# Fitting a Minibinder to a PadR Domain

How can a small protein grip a surface where greasy side chains lie among hydroxyl groups and positive charges? Covering nonpolar atoms is generally favorable, but polar groups stripped of water need new partners. That is the problem posed by this target, a transcription regulator PadR N-terminal domain-containing protein from the Bacteroidota/Chlorobiota group.

Target sequence: MRTLTKLEEYVLLAILNLKENAYLVTIQEFLDKQAYNPLSFGTLHVLLRRLEHAELIKHYVGEATSKRGGKAIKYYELTKLGIEALKEIEKVNSAMWINFSELV

Starting minibinder, 92 residues long: MLSTEELLKLIEEKMDELRYFLLYELEDNDESDERLARILDEVIDYAEQFLAQFEPDDEEEEEMAEDVAANLADARAAKRETEAERARRRAQ

A model of the two together, with the target as the first chain:
Amino acid sequence: MRTLTKLEEYVLLAILNLKENAYLVTIQEFLDKQAYNPLSFGTLHVLLRRLEHAELIKHYVGEATSKRGGKAIKYYELTKLGIEALKEIEKVNSAMWINFSELV
Amino acid sequence: MLSTEELLKLIEEKMDELRYFLLYELEDNDESDERLARILDEVIDYAEQFLAQFEPDDEEEEEMAEDVAANLADARAAKRETEAERARRRAQ
Repeated sequence: MRTLTKLEEYVLLAILNLKENAYLVTIQEFLDKQAYNPLSFGTLHVLLRRLEHAELIKHYVGEATSKRGGKAIKYYELTKLGIEALKEIEKVNSAMWINFSELV
Repeated sequence: MLSTEELLKLIEEKMDELRYFLLYELEDNDESDERLARILDEVIDYAEQFLAQFEPDDEEEEEMAEDVAANLADARAAKRETEAERARRRAQ
């Protein structure tokens, strides 16, 4: 399983939580609320393209139409590999944090 | 030579155009990526011009310059990814 950056992990989690409503705006808004630091659309676009090339996410065009000024909504969803990557991260994280609350 | 105020306005306008394009117009084909690359080139050009001549005078202006530098870095990364995708399509 390849190692994800923290930001890549957060993008996958955003897509997971947004379910069938994960697109550029909603992913950015979700991350902004959780991480307290806004991401530019350019940065998010790069992350999404990288994650798609890694086969951790895929896109589909749900309501794209070119007839009314080229509006296209590209939705994202996790692949099986993306879900497996998150499960591995959660497993390792749980192991590393096992006694944190007791020790602080 | 455009003033720093004119360049800042142009950067803002192009960032809005980029946002709209990424959200509503980007498609998974070379023509779309070519248009994206052109928008990104304009952001890069204006941001480079701004940073080459802008001399921040206080902390607020230093933050503004940092924001433009961040936009430039983001646009350069998006441009590299866009050109990589175009190259991958040509190789198929």

All structures and binding outcomes here are computed predictions, and none is a laboratory measurement. Each round makes a mutation in the binder and compares the result with the baseline, the best design up to that point.

## Round 1: Y24F

Could Y24F boost the binder's affinity for the target?

Prediction: No, binding likely stays about level.

The mutation removes the hydroxyl from an aromatic ring in binder helix 1. Neither the starting design nor the variant can be placed reliably on the target, so there are no trustworthy contacts to compare. The starting design remains the baseline.

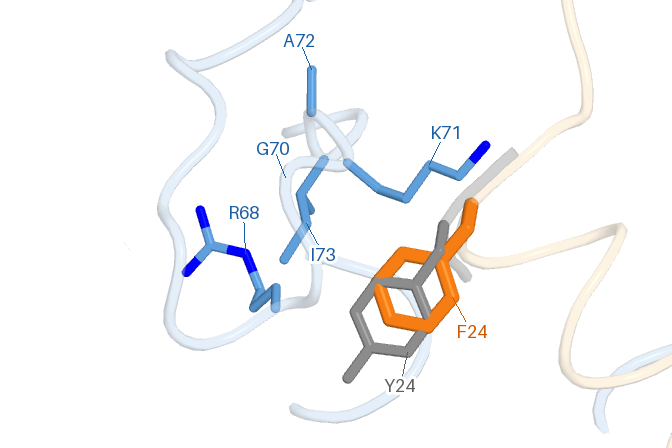
Y24F is shown with target R68, K71, A72 and I73, with the old side chain in gray, the new one in orange and target residues in blue. These views use one predicted model apiece and draw its polar contacts as dashes; only those that persist from model to model count as bonds in the text.

## Round 2: E25P

What is the effect of E25P on binding?

Prediction: Negative.

Binder position 25 lies in a loop, where proline removes a negative charge and restricts the backbone. The binder's placement is uncertain before and after, so contacts cannot explain the decline. E25 stays.

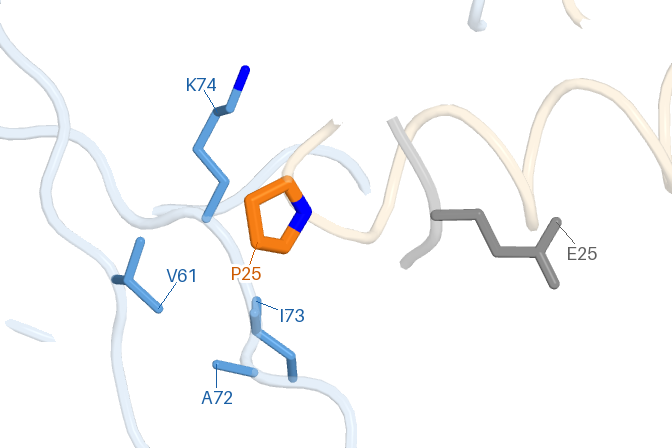
E25P is shown with target V61, A72, I73 and K74, with the old binder laid onto the new pose.

## Round 3: A78S

Up, down or flat: where does binding go after A78S?

Prediction: Down.

Serine adds a hydroxyl to a small side chain in binder helix 3. It generally favors helices less than alanine does, which may matter, but there is still no dependable complex to inspect. The mutation is dropped.

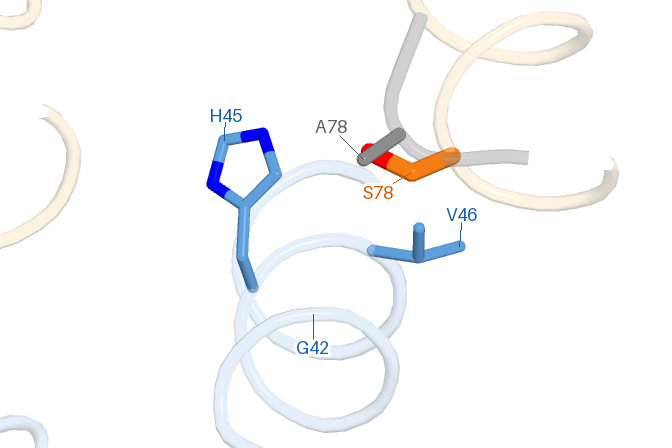
A78S appears with target G42, H45 and V46.

## Round 4: A77W

Does A77W make this a weaker binder?

Prediction: No, a far stronger one.

With tryptophan in place of alanine in helix 3, the binder takes up a well-defined position for the first time. W77 rests against target T43, V46, L47 and R50. Its broad ring plausibly anchors the complex by covering nonpolar surface on this target helix that a methyl group cannot reach. A77W enters the baseline.

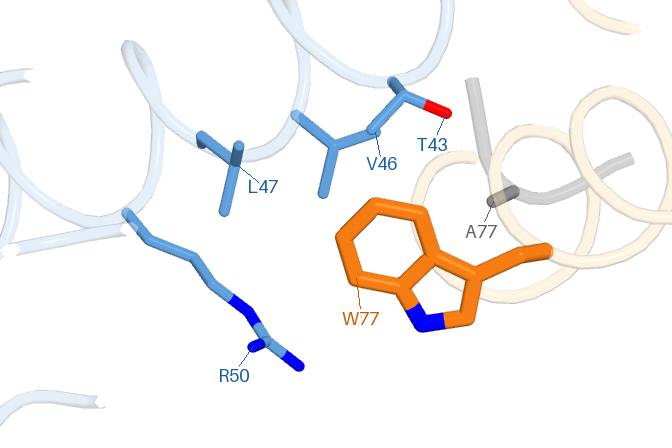
A77W appears with target T43, V46, L47 and R50.

## Round 5: D74Q

Compared with the baseline, does the D74Q version bind better?

Prediction: Yes, binding improves.

In binder helix 3, D74 already touches target S40 and forms hydrogen bonds with S40 and T43. Glutamine keeps these interactions, leans against target L39 and adds hydrogen bonds to the target backbone at P38 and S40.

The gain probably reflects its longer reach and its amide, which can both donate and accept hydrogen bonds. It comes despite the loss of a salt bridge between binder E81 and target R50. D74Q is carried forward.

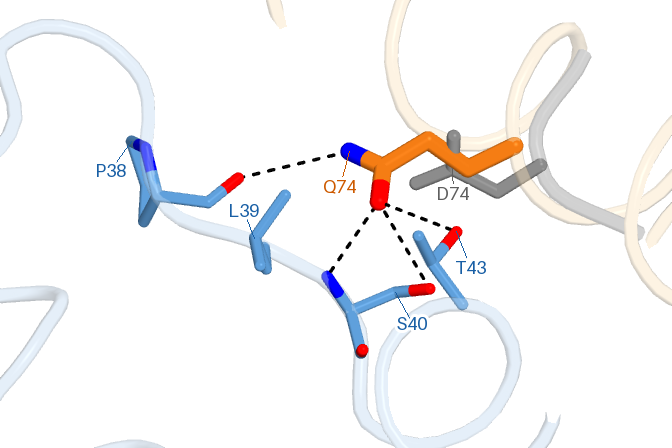
D74Q is drawn with target P38, L39, S40 and T43.

## Round 6: R19W

Would you expect R19W to loosen the binder's hold?

Prediction: Yes, it loosens greatly.

R19, in binder helix 1, lies against target F41. An aromatic partner might seem a natural match, yet tryptophan leaves the binder without a reliable placement. Arginine's flexible chain may fit where a rigid double ring cannot. R19 stays.

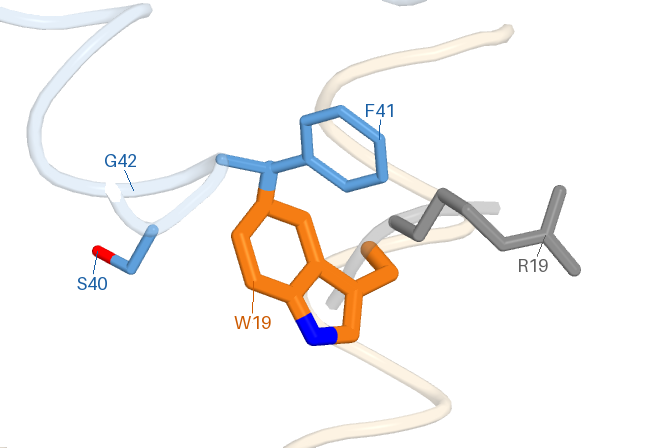
R19W is drawn with target S40, F41 and G42.

## Round 7: E81Y

Could E81Y strengthen binding to the target?

Prediction: No, it likely reduces binding sharply.

E81, in binder helix 3, touches target V46. With tyrosine there, the arrangement of the complex becomes uncertain. The ring may be too bulky, or the negative charge may be useful near target R49 and R50 even without a steady salt bridge. The baseline stands.

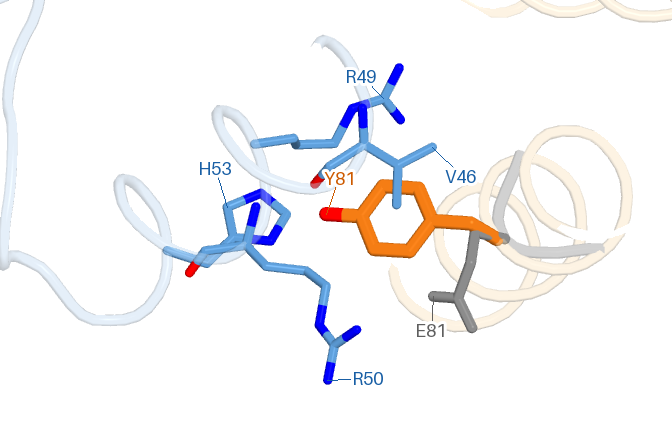
The E81Y variant is laid onto the earlier design's pose, with target V46, R49, R50 and H53.

## Round 8: E81K

What is the effect of E81K on binding?

Prediction: Negative, and strongly so.

Lysine reverses the charge beside target V46, and again no convincing complex emerges. Repulsion from the target's arginines is plausible. Since tyrosine and lysine both remove the carboxylate, its loss is the simplest shared explanation. E81 is retained.

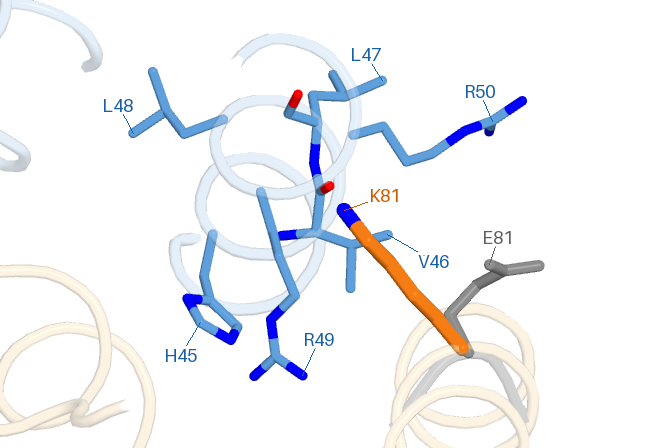
The E81K variant is laid onto the earlier design's pose, with target residues H45 through R50.

## Round 9: L22I

Is binding up, down or flat after L22I?

Prediction: Far down.

L22, in binder helix 1, nestles against target L24, F41 and H45. Isoleucine keeps F41 and H45 but misses L24. Nearby, binder L23 loses target Y23 and I73, and binder Y24 loses target K71.

New contacts form, from binder L23, L26 and A78 to target F41, H45 and V46 respectively, but apparently do not compensate. Moving the side chain's branch closer to the backbone seems to shift the wider interface. L22 stays.

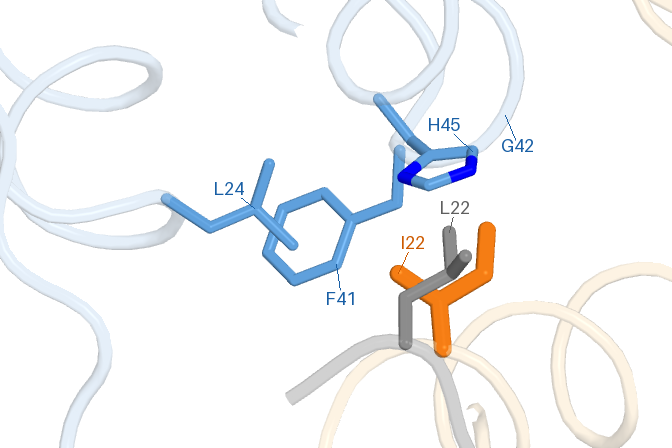
L22I is shown with target L24, F41, G42 and H45.

## Round 10: L23F

Does L23F weaken the binder's affinity?

Prediction: Yes, by a wide margin.

L23, also in binder helix 1, fits against a hydrophobic patch made of target Y23, V25 and I73. Phenylalanine is hydrophobic too, but larger and flatter, and the variant finds no clear position on the target. Shape appears to matter here. The mutation is set aside.

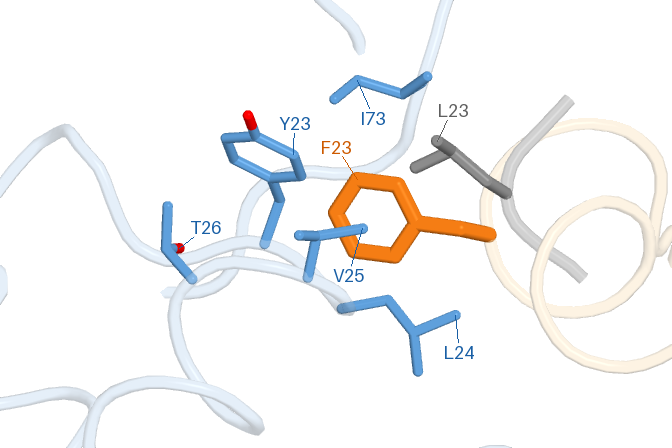
The L23F variant is laid onto the earlier design's pose, with target Y23, L24, V25, T26 and I73.

## Round 11: L23Y

Against the baseline, does the L23Y version show improved binding?

Prediction: No, binding declines steeply.

Leucine's contacts with target Y23, V25 and I73 again give way to an uncertain complex. Tyrosine's hydroxyl could be costly to bury, but phenylalanine fares badly without one, so the ring is the likelier cause. The baseline keeps L23.

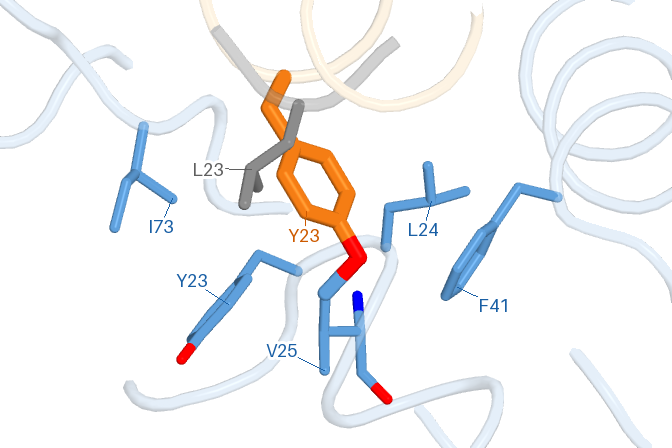
L23Y appears with target Y23, L24, V25, F41 and I73.

## Round 12: L22Y

Would you expect L22Y to loosen the grip on the target?

Prediction: Yes, it loosens.

Tyrosine retains target F41 and H45 and reaches G42 but, like isoleucine, loses target L24. Binder L23 and Y24 both part from target I73, and binder Q74 loses its hydrogen bond to the target P38 backbone.

In exchange, binder L26 meets target H45, while binder D28 gains a salt bridge to target R49 and a hydrogen bond to H53. Both replacements at position 22 suggest that leucine helps seat its neighbors. The baseline is unchanged.

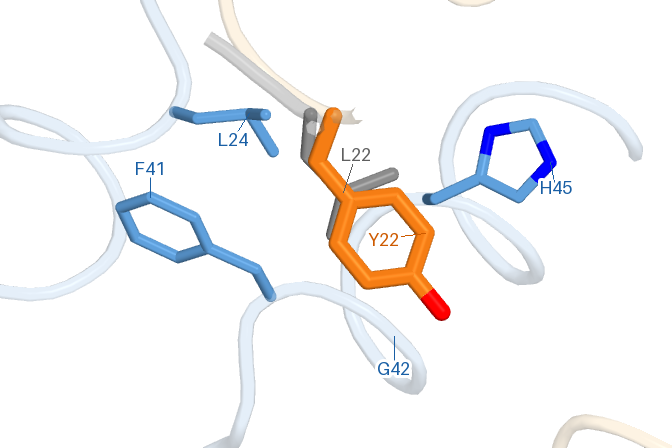
L22Y appears with target L24, F41, G42 and H45.

## Round 13: Y20D

Could Y20D raise affinity for the target?

Prediction: Yes, it likely boosts binding.

Y20, in binder helix 1, only grazes target K71, and aspartate makes no lasting target contact. The gains appear elsewhere: binder W77 picks up contact with target R50 again, and binder E81 recovers its salt bridge to that arginine.

The benefit may be indirect, arising from a small change in seating or from added negative charge facing a basic surface. Y20D joins the baseline.

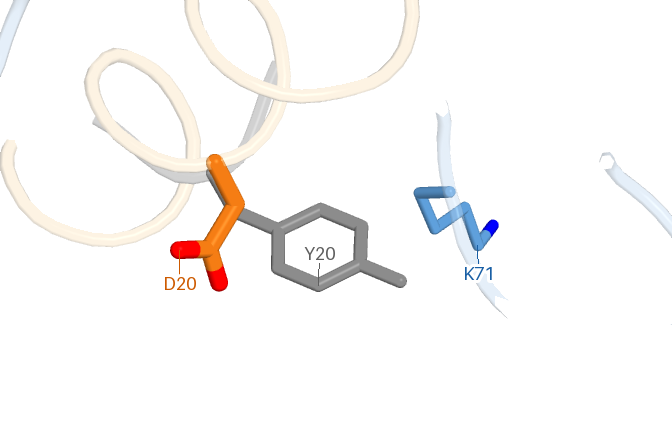
Y20D is drawn with target K71.

## Round 14: L23S

How would you describe the effect of L23S on binding?

Prediction: Negative, by a large margin.

Where leucine sits snugly against target Y23, V25 and I73, serine merely brushes target L24, V25, A72, I73 and K74. The salt bridge from binder E85 to target R49 also disappears. A small polar side chain probably leaves the hydrophobic patch poorly covered. L23 stays.

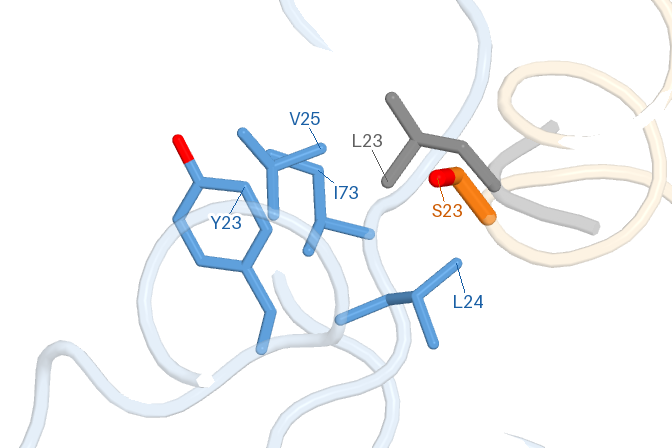
L23S is drawn with target Y23, L24, V25 and I73.

## Round 15: E25Q

Up, down or flat: what happens to binding with E25Q?

Prediction: Up.

In the binder's loop, E25 has no consistent target partner, and glutamine only skims target K74. However, neighboring binder L26 now settles against target A72 and I73, and binder D28 forms a salt bridge with target R49. Meanwhile, binder L22 loses target L24, and binder W77 and E81 lose their interactions with target R50.

A neutral amide may let the loop settle without the constraint that proline imposes, although proline was tested in an earlier design and these mixed changes establish no single cause. E25Q is carried forward.

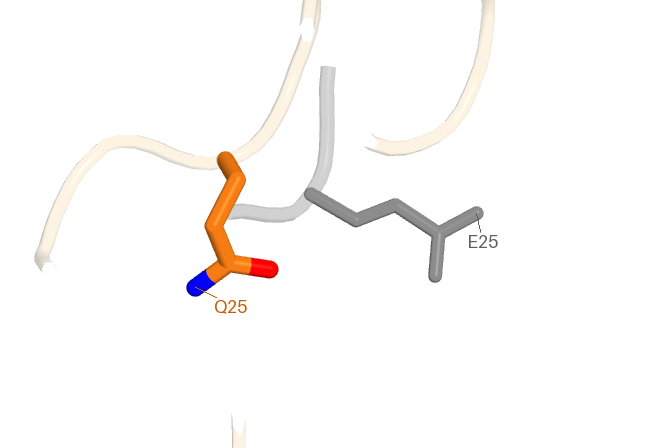
E25Q is shown in close-up, with no target residue near enough to be drawn.

## Round 16: L23F

With Y20D+E25Q now in the baseline, does L23F make this a weaker binder?

Prediction: Yes, far weaker.

This time phenylalanine contacts target Y23, V25 and I73, just as leucine does, so the contacts alone do not explain the drop. The ring may touch the same partners while fitting them less comfortably. The mutation is dropped.

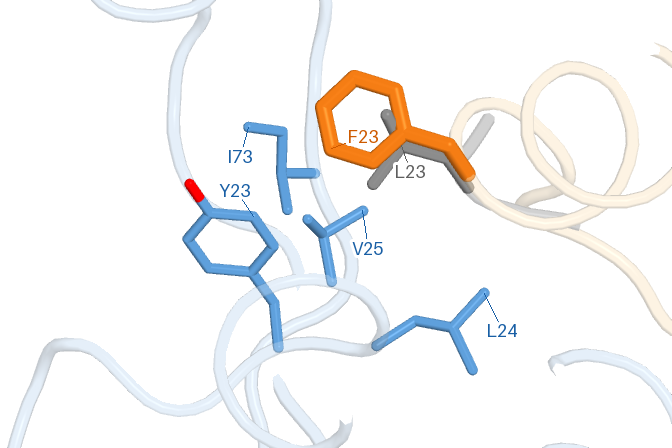
L23F is shown with target Y23, L24, V25 and I73.

## The resulting design

The best design overall is Y20D+E25Q+D74Q+A77W. It is predicted to bind far better than the starting design, with a confidently modelled interface.

Final sequence: MLSTEELLKLIEEKMDELRDFLLYQLEDNDESDERLARILDEVIDYAEQFLAQFEPDDEEEEEMAEDVAANLAQARWAKRETEAERARRRAQ

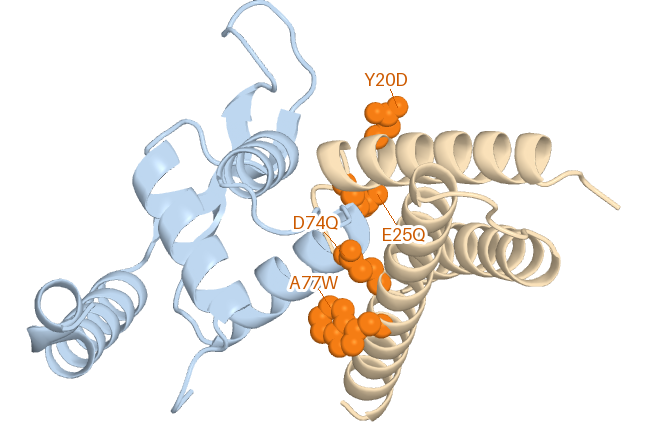
The whole final complex shows the target in pale blue and the binder in pale orange, with side chains that differ from the start as orange spheres.

## What this target wants from a binder

On binder helix 3, the predictions favor a large aromatic anchor beside a hydrogen-bonding amide. W77 covers target T43, V46 and L47, while Q74 engages the target's P38 to S40 loop and T43. They also favor acidic E81 against target V46. A78 ends up against target G42, though its advantage over serine is tested only in the starting design.

On binder helix 1, the predictions favor leucine's particular shape, with L22 against target F41 and H45 and L23 against target Y23, V25 and I73. Flexible R19 lies along target V25 and F41, and binder Y24 meets target K71 and I73.

Around this core, the predictions favor aspartate at binder position 20 and glutamine at 25, apparently for indirect reasons. Binder L26 covers target V61, A72 and I73, and binder D28 and D33 form salt bridges with target R49, although no mutation tests these binder residues.

The predictions argue against added rings at binder positions 19, 22, 23 and 81, isoleucine at 22, serine at 23, proline at 25 and lysine at 81. Bulk improves predicted binding at position 77, but where leucine already fits, even a similar hydrophobic side chain can carry a large predicted cost.